Designing a nanobody against a maleylpyruvate isomerase family protein

Target, from the Terrabacteria group: MSEQSSEIERNRAELKRMRAIVTRLDDEELSRPVNESWTVAGVLAHVAFWDGRALFLVEKLVRGEPLSPSDEEPEDVDWINDATRPLIHAIPPRRAADLALSLAEAVDERLASLKPELVRKTWPSDPTSPVNASRAEHRGEHLDEIEASLRN

Starting nanobody, numbered sequentially along the chain: QVQLVESGGGLVQAGGSLRLSCAASGSLYRIIAMGWYRQAPGKERELVAAITSRGTTHYADSVKGRFTISRDNAKNTVYLQMNSLKPEDTAVYYCNFVGYGSEIGRGERSRYWGKGTPVTVSS

Backbone model:
Amino acid sequence: MSEQSSEIERNRAELKRMRAIVTRLDDEELSRPVNESWTVAGVLAHVAFWDGRALFLVEKLVRGEPLSPSDEEPEDVDWINDATRPLIHAIPPRRAADLALSLAEAVDERLASLKPELVRKTWPSDPTSPVNASRAEHRGEHLDEIEASLRN
Amino acid sequence: QVQLVESGGGLVQAGGSLRLSCAASGSLYRIIAMGWYRQAPGKERELVAAITSRGTTHYADSVKGRFTISRDNAKNTVYLQMNSLKPEDTAVYYCNFVGYGSEIGRGERSRYWGKGTPVTVSS
Repeated sequence: MSEQSSEIERNRAELKRMRAIVTRLDDEELSRPVNESWTVAGVLAHVAFWDGRALFLVEKLVRGEPLSPSDEEPEDVDWINDATRPLIHAIPPRRAADLALSLAEAVDERLASLKPELVRKTWPSDPTSPVNASRAEHRGEHLDEIEASLRN
Repeated sequence: QVQLVESGGGLVQAGGSLRLSCAASGSLYRIIAMGWYRQAPGKERELVAAITSRGTTHYADSVKGRFTISRDNAKNTVYLQMNSLKPEDTAVYYCNFVGYGSEIGRGERSRYWGKGTPVTVSS
């Protein structure tokens, strides 16, 4: 099984898992805290934000546009997450969940359609690339947090 | 706060060797990639070598067979063994880590840079 095929399968599995969770939860559950800073819906929109950034970079790659210094991974992801948190939590909870699904679907489709030469320009095939083809890890970690918080 | 500290640079004659090291300190709970970049005067910074947490390596064509990247996970340290040095290897060498910061469960990664260590190869 190719490395590209394995990444596609893992992304799809976590997207399916995310869809099942979103379908199951009502608006009250989406509004529940995961931790002191984030609600369930907030975490889902946070996933949407980073999948959206990945999609933007993949689209640049597909169009043949050169990546710029601003496309590199930021030096301080934590302050970006903190700065976006009030805007993310202003999104109505169900809309936040829908955004998480739609952006994950869009980036997964683009990644799955990449030709081999472009796959070699994405992480993990290229360990220096800011174009992260492995979306499953980020989704999975946050879905684990959401499920743990709801078991109470 | 993550800080990267390079060492091992200096002046060396062509054909010689140097070993660069770079240690990370601070709240970096998971490193997924480490690497070395270099920048010669008037040129853009370029990748020299990278290594992933799974051990996969990548080298620029100009250094293949001469340079070896390695890591010590216990010390959060990456090394670059530079053999058969040439004058065109003269540059400031920067280490680079990609990893997750202090917030467990965020999942998205950051890139950290060292201040650089100069390497001069004289003919």

All structures and binding effects here are computed, and only experiments could confirm them.

Design 1 makes Gly101Glu/Gly105Ser/Glu108Pro/Arg111His in CDR3 of the starting nanobody, the initial reference. Gly101 grazes target Asp78, Gly105's backbone hydrogen-bonds to target His142, and Glu108 and Arg111 form salt bridges with target Arg135 and Glu73, respectively. How does the design fare?

Result: Computed binding goes down, and no reliable pose emerges. Losing the salt bridges or stiffening the loop with proline could be responsible.

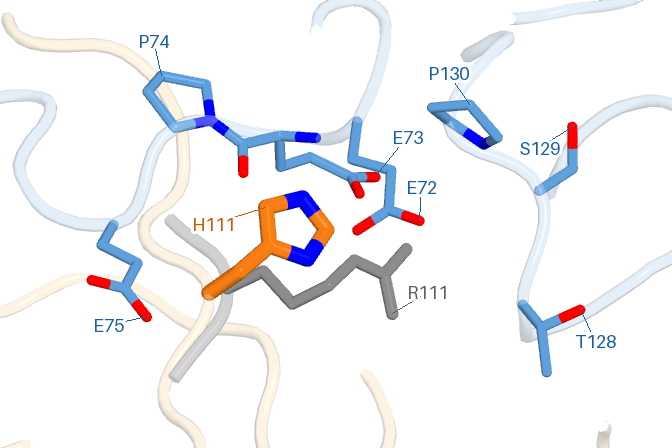
Arg111His overlaid on the reference pose near target Glu73 and Thr128, with the old side chain gray, the new one orange and target residues blue. These views use one predicted model apiece and draw its polar contacts as dashes; a bond that most other predictions lack is treated as absent in the text.

Design 2 tries Tyr29Phe/Arg109Val. Tyr29 in CDR1 has no steady partner, while Arg109 in CDR3 pairs with target Glu73, lies against target Trp123 and Asn132, and hydrogen-bonds to the target's Ser129 backbone. What follows?

Result: This is a poorer predicted binder, with uncertain placement. Short, uncharged valine cannot reproduce arginine's reach or polar bonds, making it the likelier cause.

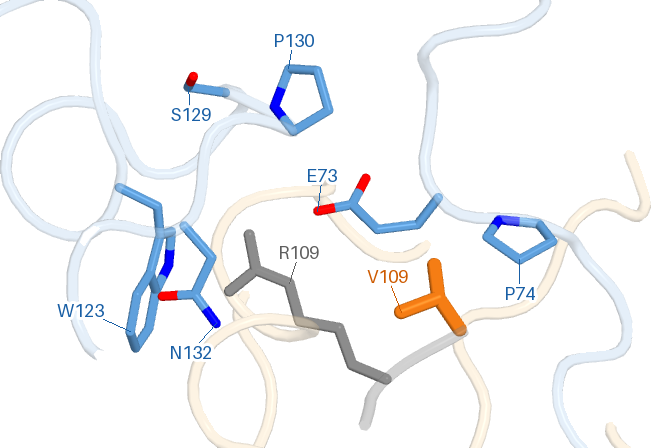
Arg109Val overlaid on the reference pose near target Glu73, Trp123 and Asn132.

Design 3 carries Gly105Ser/Arg106Lys in CDR3. Both original residues hydrogen-bond through their backbones to target His142, and Arg106 also bonds to target His46 and His138. Does predicted binding change?

Result: It stays about level, and the reference stands. Ser105 bonds to target Asp78 instead, while Lys106 retains only the His142 bond. Gains and losses may cancel.

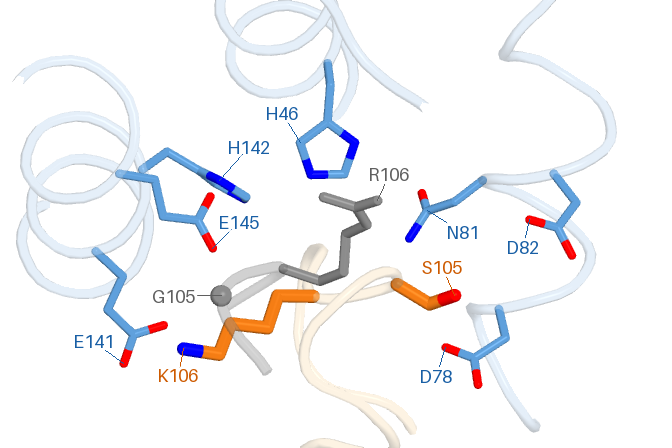
Gly105Ser/Arg106Lys beside target His46, Asp78 and His142.

Design 4 introduces Ile104Arg/Tyr112Phe in CDR3, where Ile104 brushes target Glu145 and Tyr112 brushes target Glu75. What is the effect?

Result: The modelled interface improves, and this becomes the reference. Phe112 settles against Glu75, whose backbone gains a hydrogen bond from binder Ser110. Arg104 finds no steady partner, though its charge may suit this acidic surface. Neither substitution can be credited alone.

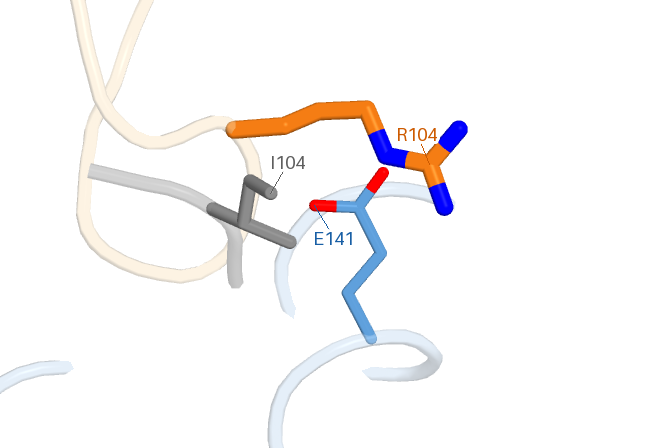
Ile104Arg near target Glu141.

Design 5 applies Arg104Lys/Gly107Ile/Arg109Asn/Arg111Ser to CDR3. Arg104 lacks a stable contact, Gly107 lies lightly against target His46, Val77, Asn81 and His138, and Arg109 and Arg111 both pair with target Glu73. How does it compare?

Result: It is expected to be a much weaker binder and has no dependable pose. Neither replacement for the Glu73 partners is charged, and isoleucine may crowd the space that glycine occupies.

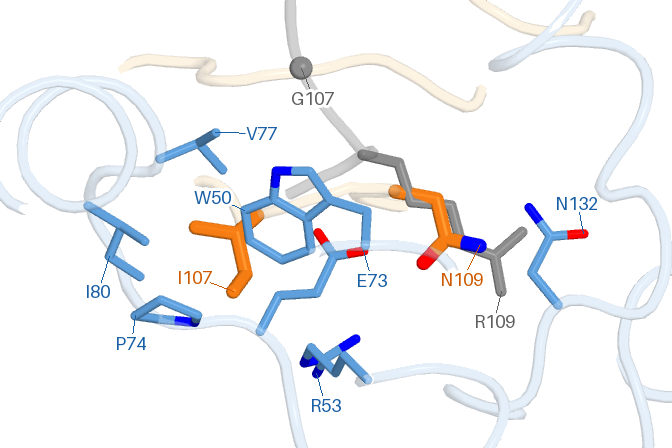
Gly107Ile/Arg109Asn among target Trp50, Glu73 and Val77.

Design 6 makes Ser102Arg/Glu103Leu/Arg109Met/Arg111Ser in CDR3. Ser102 hydrogen-bonds to target Asp78, Glu103 has no steady contact, and the arginines engage target Glu73. What happens?

Result: Computed binding goes down sharply, leaving the pose unresolved. Methionine is long but cannot form a salt bridge, and a new arginine at 102 apparently does not compensate.

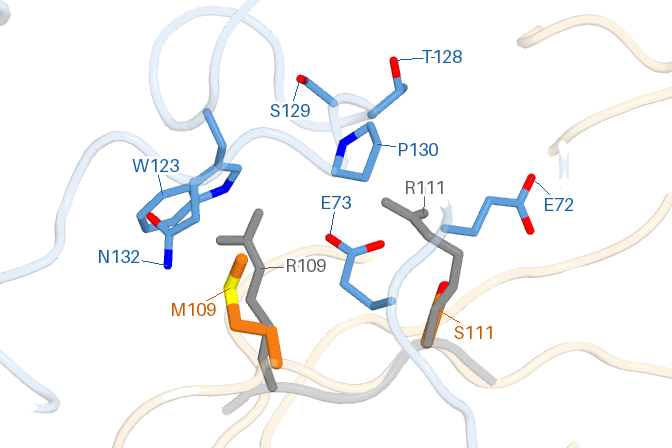
Arg109Met/Arg111Ser overlaid on the reference pose around target Glu73, Trp123 and Thr128.

Design 7 tests Arg106Asp/Glu108Asn in CDR3. Here Arg106 only skims target Trp38, His46, Asn81, His138 and His142, while Glu108 rests on target Trp50 and pairs with target Arg135. Which way does the prediction move?

Result: The modelled interface deteriorates. Asp106 bonds to target Asn81 and His142 but brings negative charge near target Asp78. Asn108 contacts target Trp50, Val77 and His138 without the salt bridge. Binder Arg104 gains a salt bridge to Asp78, while binder Arg109 loses its bond to target Ser129. Repulsion and the lost bonds plausibly outweigh the gains.

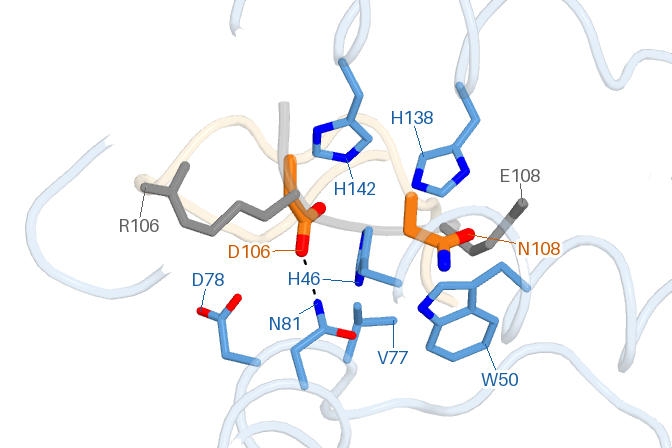
Arg106Asp/Glu108Asn near target Trp50, Asp78 and Asn81.

Design 8 is Arg109Gln/Arg111Glu. Besides pairing with target Glu73, these CDR3 arginines hydrogen-bond to the target backbone, Arg109 at Ser129 and Arg111 at Pro74 and Thr128. What is expected?

Result: The design is a far poorer predicted binder and cannot be placed reliably. With only these positions changed, the pair's importance is clear. Glutamine lacks the charge, and glutamate probably repels Glu73.

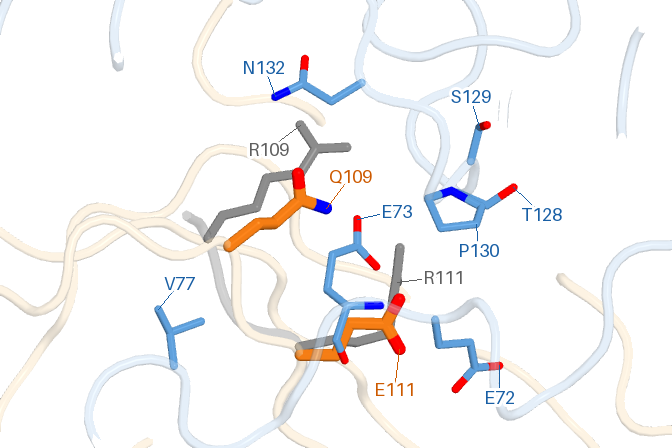
Arg109Gln/Arg111Glu overlaid on the reference pose near target Glu72, Glu73 and Thr128.

Design 9 combines Arg106Gln/Arg109Gly in CDR3. Arg106 lightly contacts the target around His46 and His142, and Arg109 links target Glu73, Trp123 and Ser129. How does the interface respond?

Result: Computed binding goes down steeply, with no trustworthy pose. Glycine removes the whole side chain at 109 and may loosen the loop, though Gln106 could contribute too.

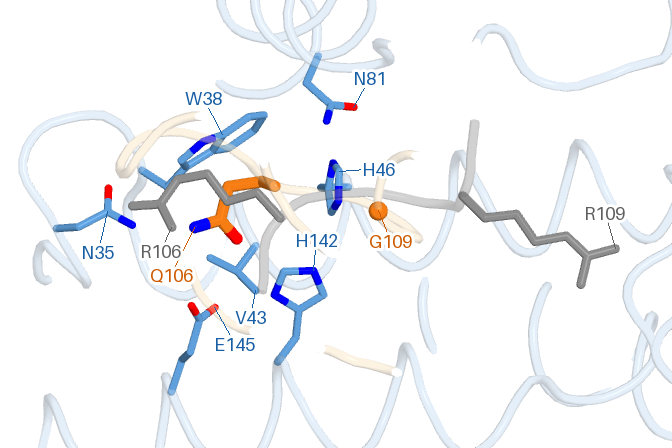
Arg106Gln/Arg109Gly, with target Trp38, His46 and His142 drawn.

Design 10 brings Ile32Leu/Ala33Val to CDR1. Ile32 leans on target Trp123, and Ala33 just reaches target Pro127. What does the exchange do?

Result: A stronger binder is expected, and it takes over as the reference. Val33 sits against Pro127, although Leu32 has no steady contact in this model. In CDR3, Gly105's backbone bonds to target Asp78 and Glu108 meets target Val77. The larger valine may fit this nonpolar loop patch more closely.

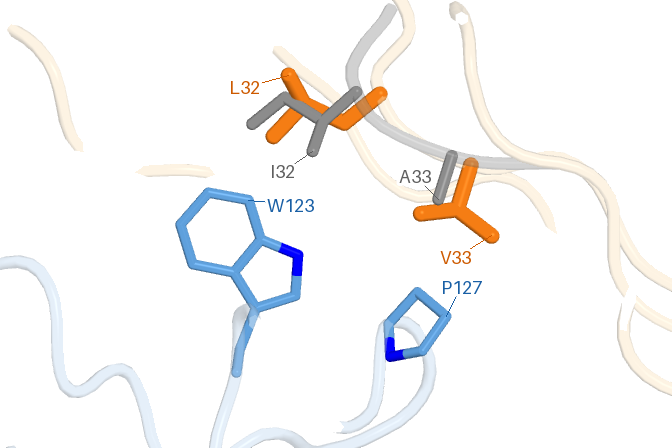
Ile32Leu/Ala33Val facing target Trp123 and Pro127.

Design 11 makes Arg54Ser/Val98Ile/Gly99Thr/Ser110Ala. Arg54 in CDR2 and Gly99 in CDR3 have no steady partners. Also in CDR3, Val98 grazes target Glu73 and Ser110 hydrogen-bonds to the target backbone at Pro74 and Glu75. What is the net effect?

Result: Computed binding goes up, giving a new reference. Ile98 reaches target Thr128, Ala110 keeps only light contacts, and Ser54 and Thr99 engage nothing steadily. Binder Tyr100 bonds to target Glu141, and the backbone bond to target Asp78 shifts from binder Gly105 to Glu103. Closer packing and a resettled loop may outweigh serine's lost bonds.

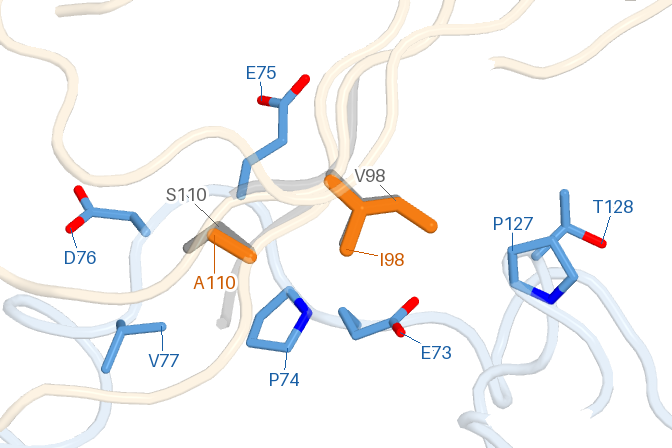
Val98Ile/Ser110Ala near target Glu73, Glu75 and Thr128.

Design 12 carries Val33Ala/His58Tyr/Arg106Tyr/Phe112Tyr. Val33 contacts target Trp123 and Pro127, His58 in CDR2 also meets Pro127, and Phe112 rests on target Glu75. Arg106 now lies against target Trp38 and His46 and pairs with target Glu145. How does this set perform?

Result: It is a poorer predicted binder. Tyr58 adds a bond to the target's Ser125 backbone and Tyr112 keeps its contact, but Ala33 scarcely reaches Pro127 and binder Ile98 leaves target Thr128. Tyr106 trades the Glu145 salt bridge for a hydrogen bond. Looser packing and lost charge may both matter.

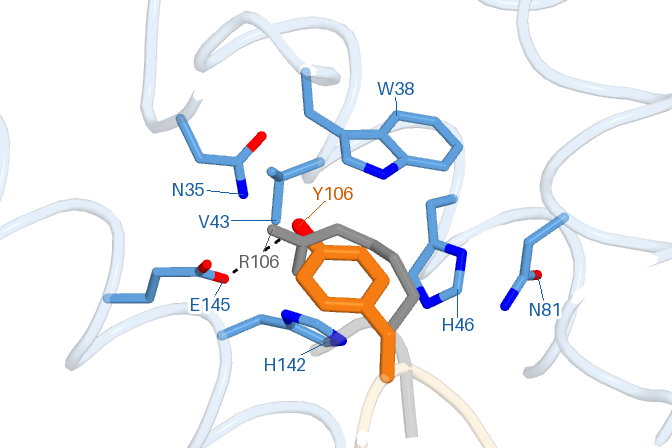
Arg106Tyr among target Trp38, His46, His142 and Glu145.

Design 13 uses only Val33Ala/Phe112Tyr, at the residues touching target Trp123 and Pro127, and target Glu75, respectively. What do these do by themselves?

Result: The modelled interface deteriorates. Ala33 keeps Trp123 but loses Pro127, and binder Ile98 again leaves target Thr128. Tyr112 still meets Glu75, so the contacts point toward the smaller alanine, without excluding an effect of tyrosine's hydroxyl.

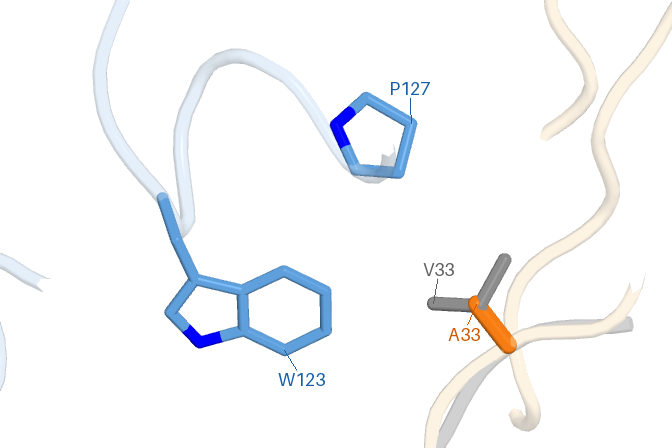
Val33Ala beside target Trp123 and Pro127.

Design 14 pairs Arg111Leu/Phe112Tyr in CDR3. Arg111 lies along target Glu72, pairs with target Glu73 and bonds to target Pro74 and Thr128, while Phe112 contacts target Glu75. What is predicted?

Result: A much weaker binder is expected, with no convincing pose. Other designs keep their pose with Tyr112, which implicates leucine, a nonpolar side chain unable to pair with Glu73.

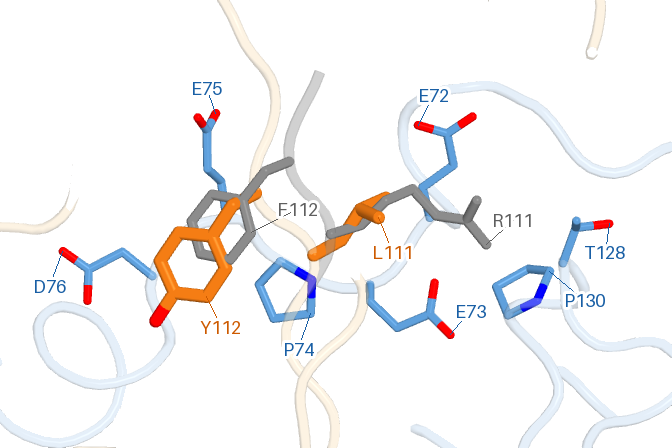
Arg111Leu/Phe112Tyr near target Glu72, Glu73 and Glu75.

Design 15 makes Arg30Tyr/Tyr100Asn/Ser102Tyr/Arg104His. Arg30 in CDR1 pairs with target Glu137. In CDR3, Tyr100 and Ser102 hydrogen-bond to target Glu141 and Asp78, respectively, and Arg104 now pairs with target Asp82. Where does this leave the design?

Result: Computed binding goes down. Tyr30 has no steady partner, Asn100 only brushes Glu137, and His104 only brushes Asp78. Tyr102 lies against Glu141 instead of bonding to Asp78. Losing salt bridges and hydrogen bonds to these acidic helical residues is the likely cost.

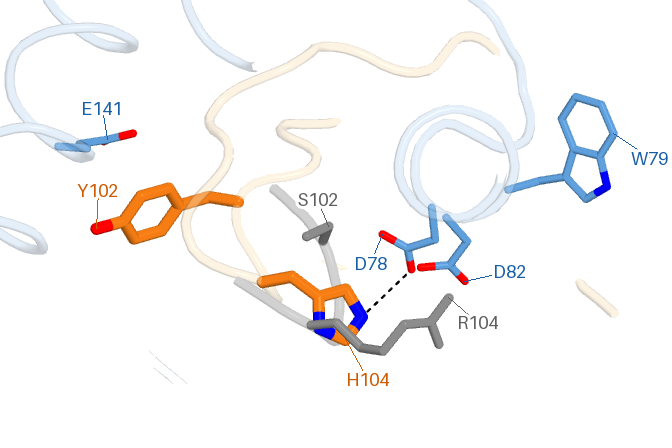
Ser102Tyr/Arg104His near target Asp78, Asp82 and Glu141.

Design 16 applies Arg104Asn/Gly105Asp/Arg109Leu/Ala110Leu to CDR3. Arg104 and Arg109 pair with target Asp82 and Glu73, respectively, Gly105 grazes target His142, and Ala110 skims the target's Glu73 loop. What is the outcome?

Result: This is a far poorer predicted binder whose pose is undetermined. Removing positive charges while adding a negative one probably suits the acidic site badly.

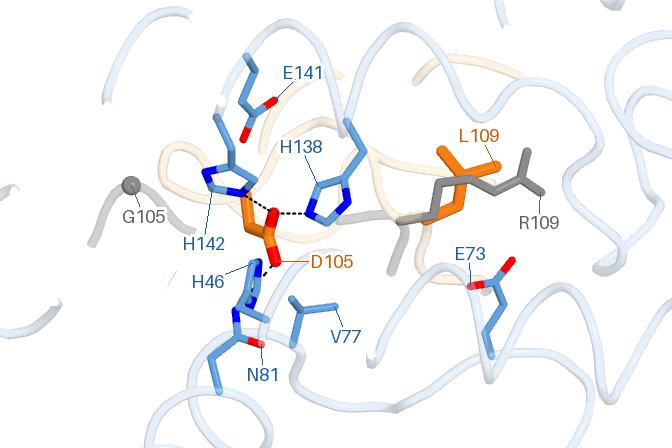
Gly105Asp/Arg109Leu near target Glu73, Glu141 and His142.

The best overall is design 11, which accumulates Ile32Leu/Ala33Val/Arg54Ser/Val98Ile/Gly99Thr/Ile104Arg/Ser110Ala/Tyr112Phe. It is a far better predicted binder than the start, with a confidently modelled interface.

Its sequence: QVQLVESGGGLVQAGGSLRLSCAASGSLYRILVMGWYRQAPGKERELVAAITSSGTTHYADSVKGRFTISRDNAKNTVYLQMNSLKPEDTAVYYCNFITYGSERGRGERARFWGKGTPVTVSS

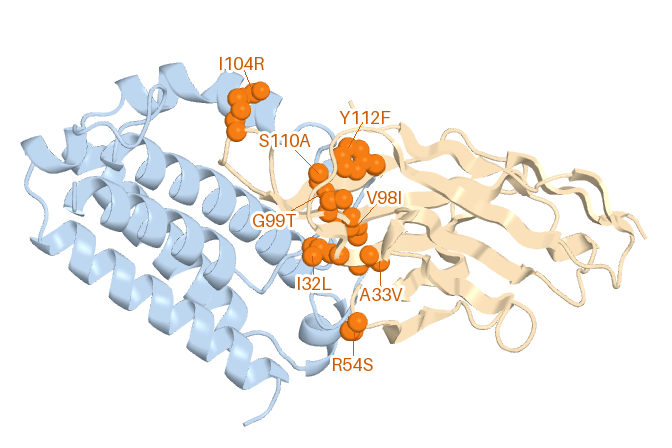
The whole final complex, with the target pale blue, the binder pale orange and the side chains that differ from the start as orange spheres.

Above all, the predictions favor arginines at binder positions 109 and 111, whose length and charge let them pair with target Glu73 and bond to nearby backbone. Every design replacing either loses a reliable pose, though always alongside other substitutions. Binder Arg30, Arg104 and Arg106 complement target Glu137, Asp82 and Glu145, and lysine at 106 appears tolerated together with Ser105. Binder Tyr100 and Ser102 supply hydrogen bonds to target Glu141 and Asp78.

The models also favor nonpolar packing, with binder Leu32, Val33 and Ile98 against the target loop bearing Trp123, Pro127 and Thr128, and binder Phe112 against target Glu75. They argue against stripping away the arginines or adding acidic side chains at 105, 106 or 111 and, more tentatively, against shrinking Val33 or putting bulk at Gly107.